# An antibody Fv against an HPr-rel-A system PqqD family protein

The starting Fv covers a mostly helical surface of an HPr-rel-A system PqqD family protein from the Terrabacteria group, where hydrophobic side chains lie beside polar and acidic ones. Structures and effects on binding alike come from computational prediction, not measurement.

Target: MSLFQLVEHAVFDTTDGDGVLLDGLSGYYFHLNPVATRMLEAALCYPTLDEVVARLHDAIEADDATLRDGVSLLQAQLRVHHLLVNEKGTAIS

Starting design: VH: QVQLQQSGAELVRPGTSVKVSCKASGYTFTDYSTQWIKQRPGQGLEWIGVIYARFGLQDYNANFKGKATLTADKSSSIVYMQLSSLTSDDSAVYFCARFSYSLGKALDYWGQGTTLTVSS VL: DVVMTQTPLSLPVSLGDQASISCSSSQSLVDSDGNNLLHWYLQKPGQSPKLLIYKASNRASGVPDRFSGSGSGTYFTLKISRVEAEDLGVYFCSQSLEYPITFGGGTKLEIK

In silico complex, binder last:
């Protein structure tokens, strides 16, 4: 089970490098810059924040605390748009 | 020298909008998020929101959703905060501050503050 | 939201006195690495806040050693061993474990 899980009506497309999230219910697009795209890709593939951060070090030059806060902000933004399945709030460590 | 230089005081009418700037210098702007804090006269400090230009991400205190909008210009190292539909409750001093992750997410440098007065 | 409760609201002192300010949180401020994400700021009259203590007990650069922070979890204390005139102002505690960042209500340190 990955750290983030998107709702079924969301489509995440990285064909052009930058991520685009389509909300299939509203039809609205959400653009992610290249760094946020890497964060979402990792969060959709790995089950823990530690593993996500380890993966991000391959692509992003930043310290652990910076990467953890960035992932937390991404989670918060996806929650505002109702794009995440889990509403319990996964503890990010 | 790390410095956050804010735009000057504003005197505006109710119902209008205002845009406050915060120019960062002396550090790599994209390595830090910038926080915004409100202080009403004789009152404490209230967090407005955060912008992290490197990630293109922002988040807001629920009390400021729909009121405040944070944007950044990475090339000039400036963060902007727009406040809309101004009322007298928006009269306050507004600070930008740098969020230091190495210090455990402390606000290690603050701008000098921008005083906003909303009056008829 | 994490509620920060700060006491006292006003702390009148004579120069040279010890001063102690308390801060409590509605939940533990310990992160996954064991750090207390609790910070102290001083706002002198007419100035912006300035960082004094980070992670509960670490003095920021240039902060005199008469300032000390202690505590863990939900209860924290800032102490000033000998109050000087430059120490007067409003002290705020703040947590940064969770958004929204929240602040204590402030403690005004003033001459008795």
């Amino acid at each position: 089970m990955s750290l983030f899980q998107l709702v079924e009506h969301a489509v995440f497309d990285t064909t052009d490098g930058d991520g685009v999230l389509l909300d299939g219910l509203s039809g609205y697009y959400f653009h992610l810059n290249p760094v946020a795209t890497r964060m979402l890709e990792a969060a959709l593939c790995y089950p823990t924040l530690d593993e996500v951060v380890a993966r991000l070090h391959d692509a992003i030059e930043a310290d652990d605390a910076t990467l953890r806060d960035g992932v937390s902000l991404l989670q918060a933004q996806l929650r505002v748009h109702h794009l995440l399945v889990n509403e319990k709030g996964t503890a990010i460590s | 020298q790390v410095q956050l230089q804010q735009s000057g005081a504003e005197l505006v009418r109710p119902g209008t909008s205002v845009k406050v700037s915060c120019k960062a210098s002396g550090y790599t702007f994209t390595d830090y998020s910038t926080q915004w804090i409100k202080q009403r006269p004789g009152q404490g400090l209230e967090w407005i929101g955060v912008i992290y230009a490197r990630f293109g991400l922002q988040d807001y205190n629920a009390n400021f959703k729909g009121k405040a909008t944070l944007t950044a210009d990475k090339s000039s190292s400036i963060v902007y905060m727009q406040l809309s539909s101004l009322t007298s409750d928006d009269s306050a001093v507004y600070f930008c501050a740098r969020f230091s992750y190495s210090l455990g997410k402390a606000l290690d440098y603050w701008g000098q503050g921008t005083t906003l007065t909303v009056s008829s | 939201d994490v509620v920060m409760t700060q006491t006292p609201l006003s702390l009148p002192v004579s120069l040279g006195d010890q001063a102690s300010i308390s801060c409590s949180s509605s939940q533990s401020l310990v992160d996954s690495d064991g750090n207390n994400l609790l910070h102290w700021y001083l706002q002198k009259p007419g100035q912006s806040p300035k960082l004094l203590i980070y992670k509960a007990s670490n003095r920021a650069s240039g902060v005199p050693d008469r300032f000390s922070g202690s505590g863990s979890g939900t209860y924290f204390t800032l102490k000033i061993s000998r109050v000087e005139a430059e120490d007067l102002g409003v002290y705020f505690c703040s947590q940064s474990l969770e958004y929204p960042i929240t602040f204590g209500g402030g403690t005004k340190l003033e001459i008795k």

Numbering is sequential along each chain and follows no antibody scheme. Initially, heavy-chain F55 rests against target V35, M39, T66 and G70. Heavy-chain Y52, L57 and D59 gather around target L73, while heavy-chain Y101 and light-chain Y99 hydrogen-bond to target D69. Each trial modifies the template, meaning the best design so far, and is compared with it.

## The rim and the tyrosines around target D69

Trial 1 pairs heavy-chain D31E with light-chain S32F, and the prediction reads as a loss in affinity. Neither original residue, in CDR-H1 and CDR-L1 respectively, keeps a steady contact with the target. Both replacements add bulk, but the variant cannot be placed reliably, so contacts do not explain the loss.

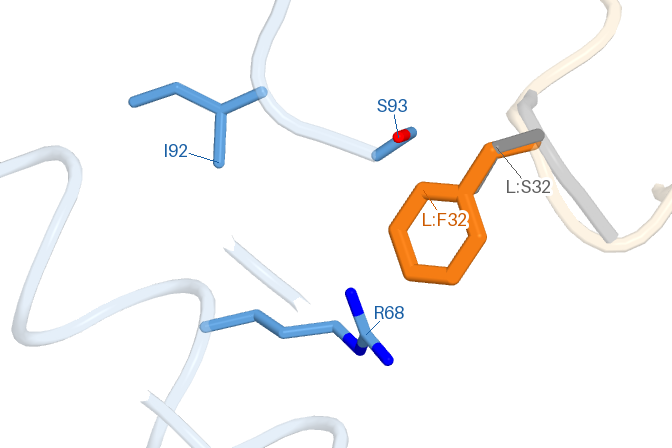
Light-chain S32F is laid onto the template's pose near target R68, I92 and S93, with the old side chain gray, the new one orange and target residues blue. These views use one predicted model apiece and draw its polar contacts as dashes; the discussion ignores those that don't recur across predictions.

In trial 2, the variant with heavy-chain Y101P and light-chain Y99F is predicted to bind worse. Both tyrosines hydrogen-bond to target D69, which neither new side chain can do, and proline also constrains the CDR-H3 backbone. Either effect could matter, and no dependable complex emerges to distinguish them.

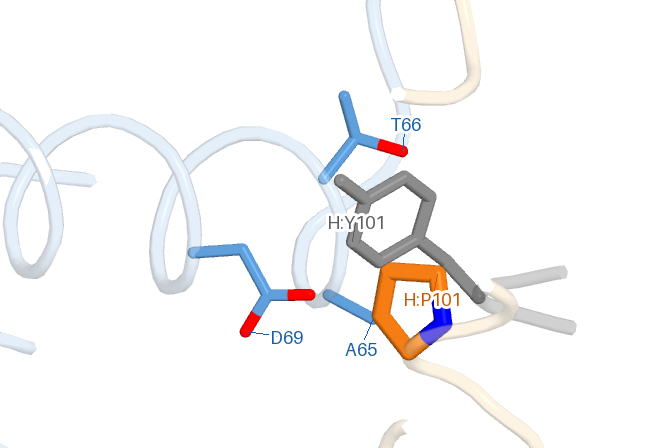
Heavy-chain Y101P is shown with target A65, T66 and D69.

Should heavy-chain Y52K and Y101W be made, as in trial 3, recognition is expected to deteriorate. Lysine replaces a ring lying against target T66 and L73, while tryptophan enlarges the one beside target D69 and removes its hydroxyl. A poorer fit is plausible, although the new binding geometry is uncertain.

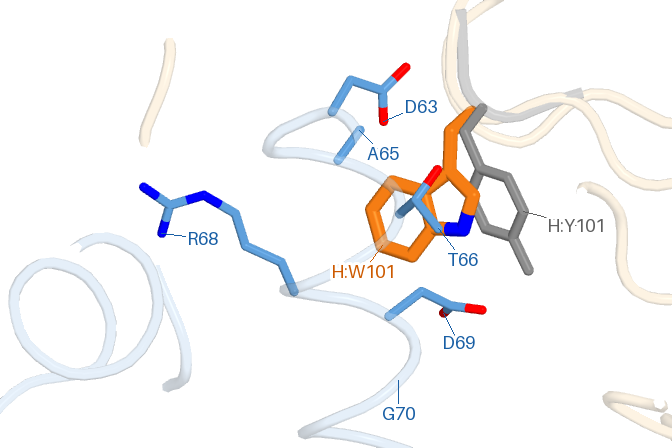
Heavy-chain Y101W is laid onto the template's pose near target A65, T66 and D69.

The light-chain S32T replacement in trial 4 reduces predicted affinity. Threonine adds only a methyl group at a position with no steady target contact, yet the variant has no reliable placement. The cause is unclear, and the starting design remains the template.

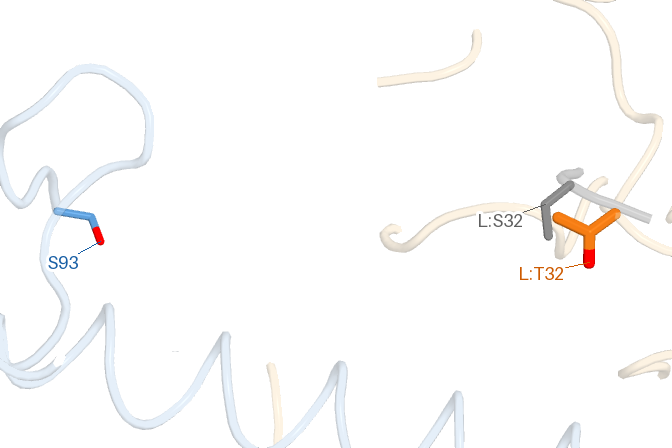
Light-chain S32T is shown with target S93.

## The helical face and the C-terminal tail

Trial 5, heavy-chain D59L with Y101R, is classed by prediction as affinity-enhancing. In CDR-H2, aspartate meets only target L73, whereas leucine also reaches A76 and V80, a nonpolar patch that should suit it better. In CDR-H3, arginine gives up tyrosine's hydrogen bond to target D69 and bonds to the backbone of target A65 and S93.

Elsewhere, light-chain Y99 loses its bond to target D69, while heavy-chain F99 and K105 engage I92 in the target's tail. Neither replacement can take the credit alone, and both enter the template.

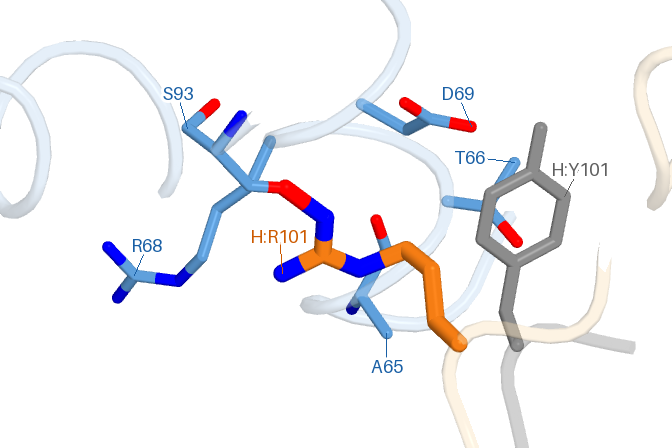
Heavy-chain Y101R is shown with target A65, D69 and S93.

For light-chain Y99W in trial 6, the prediction suggests no real difference. Tryptophan keeps this CDR-L3 position's backbone pairing with target T90 and its contact with I92, but leaves target L73 and A76. A larger aromatic ring seems tolerated without benefit, and the template keeps tyrosine.

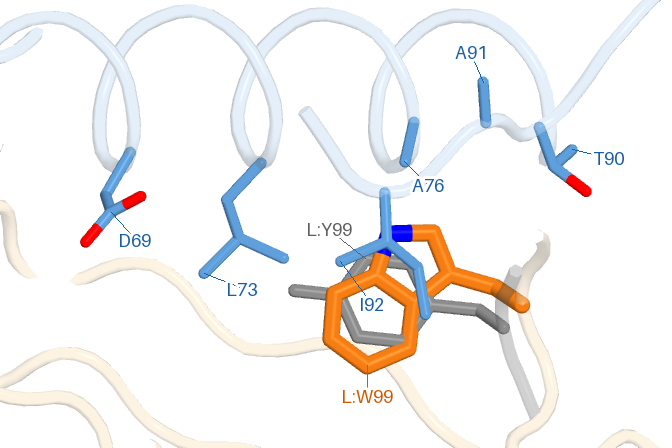
Light-chain Y99W is shown with target L73, A76, T90 and I92.

Trial 7's heavy-chain L59R variant is predicted to bind far worse. Leucine covers target L73, A76 and V80, which offer no partner for arginine's charge. With no trustworthy complex for the variant, that mismatch is an inference, though it fits the earlier gain when aspartate is replaced.

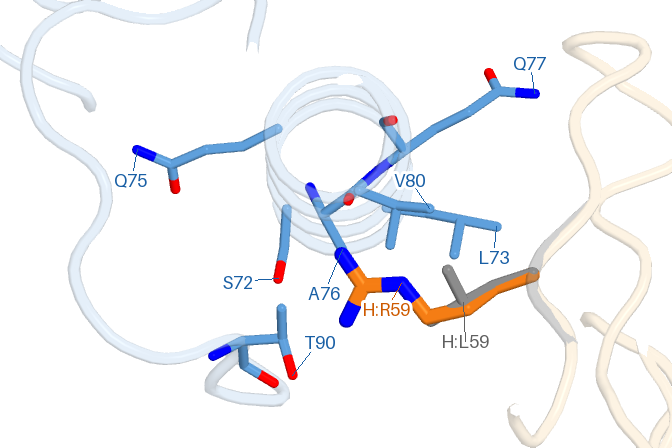
Heavy-chain L59R is laid onto the template's pose near target L73, A76 and V80.

With heavy-chain K105H in trial 8, recognition is expected to improve greatly. The CDR-H3 lysine hydrogen-bonds to the backbone of target I92 and S93. Histidine stays against those residues but bonds to target D69, and heavy-chain R101 gains a salt bridge with target D63. The compact polar ring may help by bridging helix and tail. This replacement joins the template.

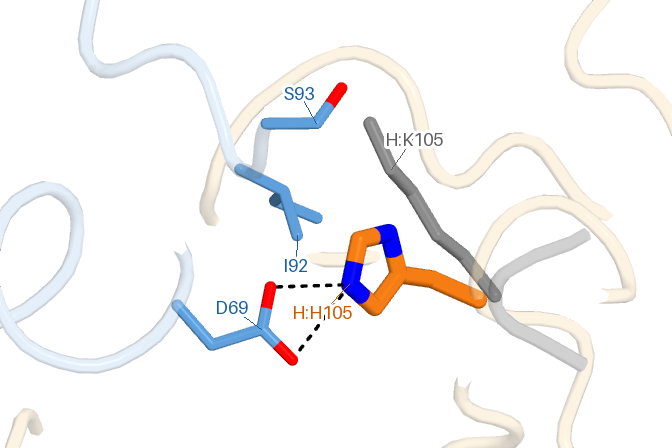
Heavy-chain K105H is shown with target D69, I92 and S93.

In trial 9, light-chain Y99E sharply reduces predicted affinity. Tyrosine lies against target L73, A76, T90 and I92, and the glutamate variant finds no convincing placement. Since tryptophan is tolerated, the likely problem is exchanging a broad ring for a charge in largely nonpolar surroundings.

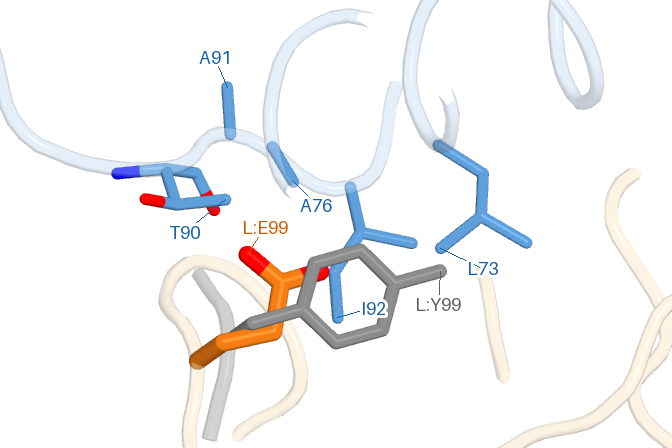
Light-chain Y99E is laid onto the template's pose near target L73, A76 and I92.

## The CDR-H2 tip and the contacts along the tail

Trial 10 combines heavy-chain F55V with light-chain I101Q and is computed to be strongly affinity-reducing. Valine keeps the backbone bond to target N33 and touches A36 and M39, but lacks phenylalanine's contacts with target V35, T66 and G70. Glutamine loses isoleucine's glancing contact with target I92, and CDR-L3's backbone pairing with the tail disappears. Both sites are disturbed, so either replacement could be responsible.

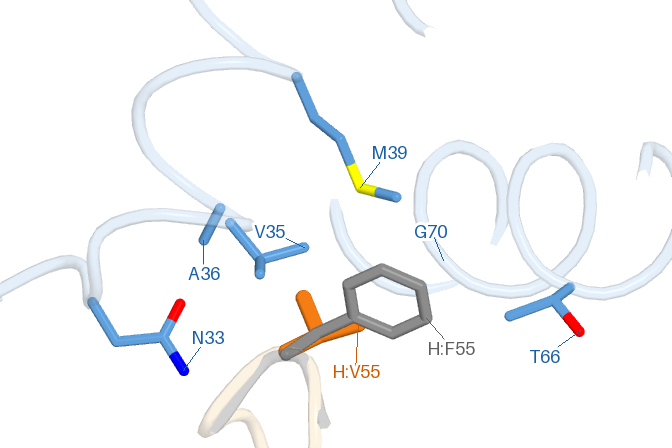
Heavy-chain F55V is shown with target N33, V35, M39, T66 and G70.

For heavy-chain S33R with R54L in trial 11, the prediction points to a gain in affinity. Where serine has no steady contact, the CDR-H1 arginine forms a salt bridge with target D69, lies against L73 and bonds to the I92 backbone. Leucine exchanges hydrogen bonds to target N33 and E61 for faint contact with N33, V35, A62 and T66. Heavy-chain D31 also now bonds to target T66. This trial does not separate the replacements, and both are carried forward.

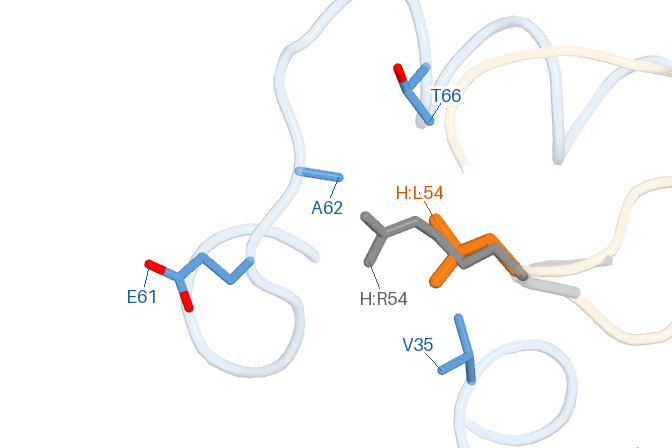
Heavy-chain R54L is shown with target V35, E61, A62 and T66.

The light-chain E98I variant of trial 12 is modelled as binding worse. Both side chains merely brush target T90, A91 and I92. Elsewhere, heavy-chain R33 leaves target L73 while heavy-chain R101 gains a salt bridge with target D69. These mixed shifts give no clear explanation, and glutamate stays.

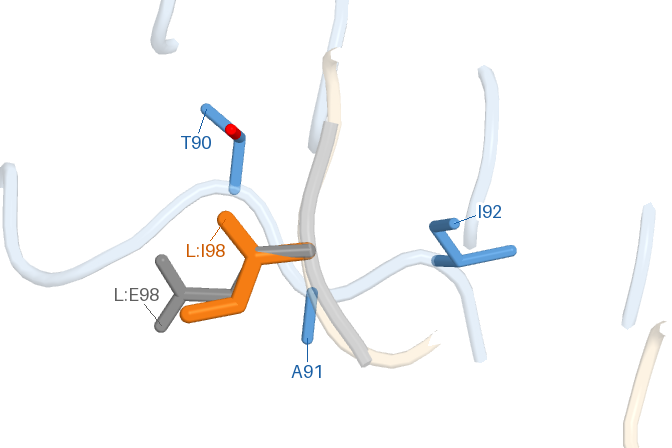
Light-chain E98I is shown with target T90, A91 and I92.

## Around target D63, T66 and D69

Should heavy-chain D31N and Y52L be made, as in trial 13, predicted recognition is about unaltered. Asparagine removes a negative charge near target D63 but loses the hydrogen bond to T66. Leucine stays against target D69 and L73 without tyrosine's bond to D69. Gains and losses may cancel, or each may be small, and the template is unchanged.

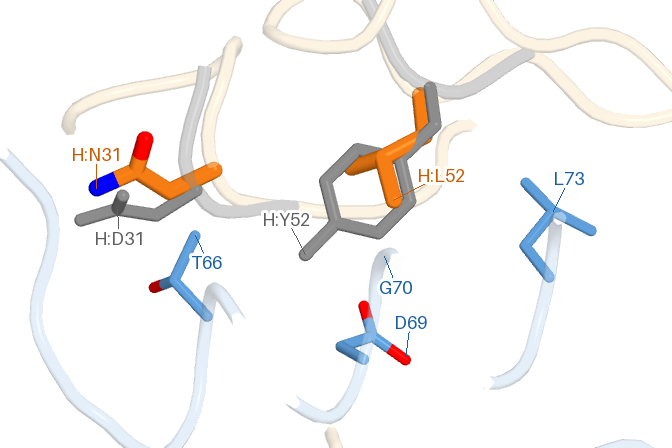
Heavy-chain Y52L and D31N are shown with target T66, D69, G70 and L73.

In trial 14, heavy-chain R101Q and light-chain Y99R together greatly reduce predicted affinity. Glutamine touches target D69 but loses the salt bridge with D63 and the bond to T66. The light-chain arginine only grazes target A76, abandoning tyrosine's contacts with L73, T90 and I92. This fits a dislike of charge at light-chain position 99, though the heavy-chain replacement may contribute too.

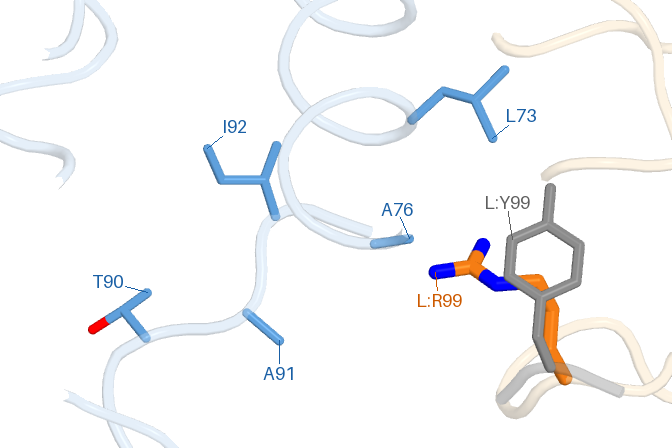
Light-chain Y99R is shown with target L73, A76, T90 and I92.

Trial 15, the heavy-chain R33S reversion, is classed by prediction as roughly affinity-neutral. Serine loses arginine's contacts with target D69, L73 and I92, while heavy-chain Y52 and L59 pick up target T66 and A76 respectively. Because this variant retains heavy-chain R54L, that replacement probably supplies most of trial 11's gain, although its faint contacts do not show why. A convincing-looking salt bridge can evidently add little. The template keeps heavy-chain R33.

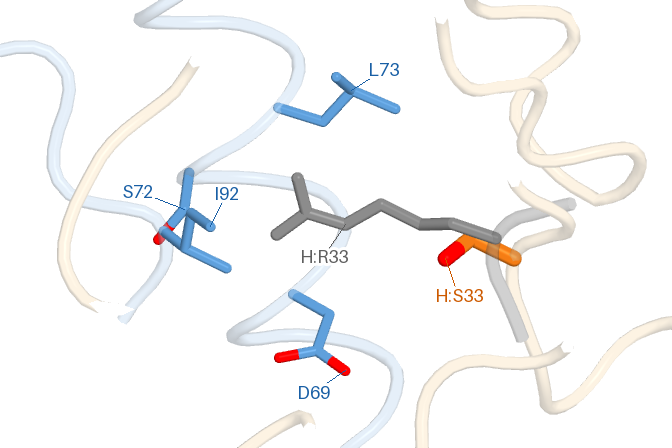
Heavy-chain R33S is shown with target D69, L73 and I92.

Heavy-chain D31S with F99Y, in trial 16, probably makes no real difference to modelled affinity. Serine removes the like charge near target D63 but retains only slight contact with T66. In CDR-H3, phenylalanine rests against target I92, whereas tyrosine just skims D69. As in trial 13, a variant relieved of the apparent repulsion shows no net benefit, and neither replacement is kept.

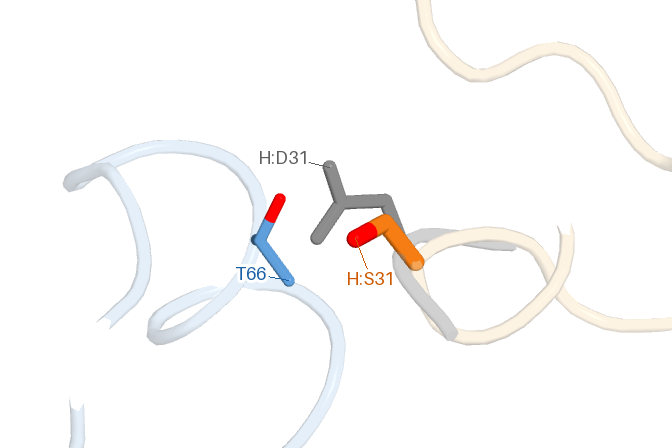
Heavy-chain D31S is shown with target T66.

## CDR-H2 along target L73

Trial 17's variant, heavy-chain L59P with R101K, is predicted to bind far worse. Proline removes the leucine covering target L73 and V80 and may distort the backbone. Lysine keeps the positive charge but may not reproduce arginine's bonding to both target D63 and T66. The modelled complex is too uncertain to confirm either explanation.

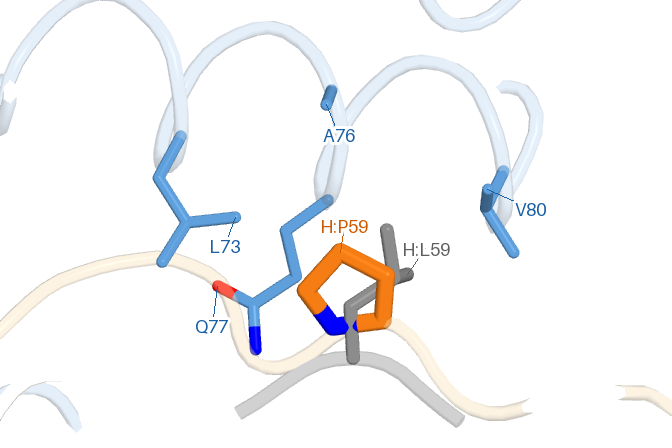
Heavy-chain L59P is laid onto the template's pose near target L73, A76 and V80.

With heavy-chain Y52L and L57M in trial 18, recognition is expected to deteriorate sharply. Leucine again lacks tyrosine's bond to target D69. Methionine keeps contact with target L73 and L74 and adds G70 and Q77, so wider contact need not mean a better fit. Since heavy-chain Y52L is tolerated in trial 13, suspicion falls on methionine or the combination, but neither replacement is tested alone.

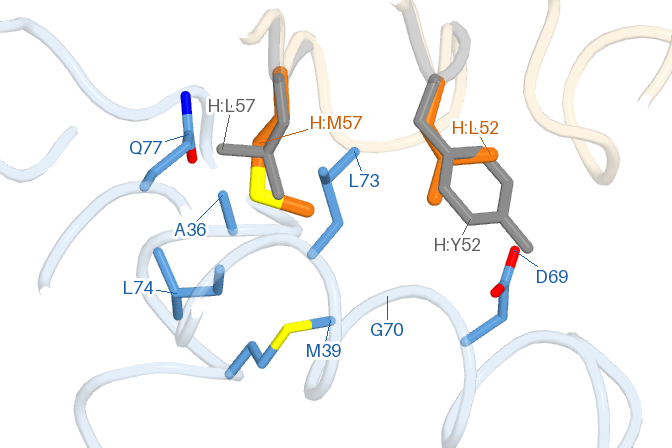
Heavy-chain L57M and Y52L are shown with target D69, G70, L73, L74 and Q77.

## The whole interface

The best design is the template established in trial 11, carrying heavy-chain S33R, R54L, D59L, Y101R and K105H with an unchanged light chain. It is predicted to bind far better than the starting design, and its interface is modelled with confidence.

Final design: VH: QVQLQQSGAELVRPGTSVKVSCKASGYTFTDYRTQWIKQRPGQGLEWIGVIYALFGLQLYNANFKGKATLTADKSSSIVYMQLSSLTSDDSAVYFCARFSRSLGHALDYWGQGTTLTVSS VL: DVVMTQTPLSLPVSLGDQASISCSSSQSLVDSDGNNLLHWYLQKPGQSPKLLIYKASNRASGVPDRFSGSGSGTYFTLKISRVEAEDLGVYFCSQSLEYPITFGGGTKLEIK

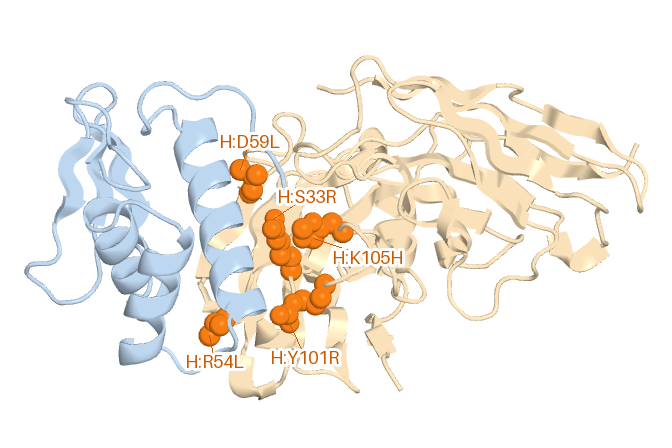
The final complex is shown with the target pale blue, the binder pale orange and side chains that differ from the start as orange spheres.

The predictions favor a binder that covers the target's hydrophobic helical surface while holding its tail. Heavy-chain L57 and L59 cover target L73, L74 and V80, and the ring of heavy-chain F55 reaches target V35 and M39. Light-chain position 99 suits tyrosine or tryptophan, with CDR-L3 pairing along the backbone of target T90 and I92.

Near the acidic residues, they favor histidine at heavy-chain 105, the clearest single improvement, linking target D69 to the tail. Arginine at heavy-chain 101 reaches target D63, though its contribution is never isolated. Leucine appears preferable to arginine at heavy-chain 54, while heavy-chain 31 and 33 look more permissive.

They disfavor charge at heavy-chain 59 or light-chain 99, as well as light-chain S32T and E98I despite those positions' scant contacts. On the weaker evidence of paired replacements, they also argue against proline at heavy-chain 59 or 101, a smaller side chain at heavy-chain 55 and methionine at heavy-chain 57.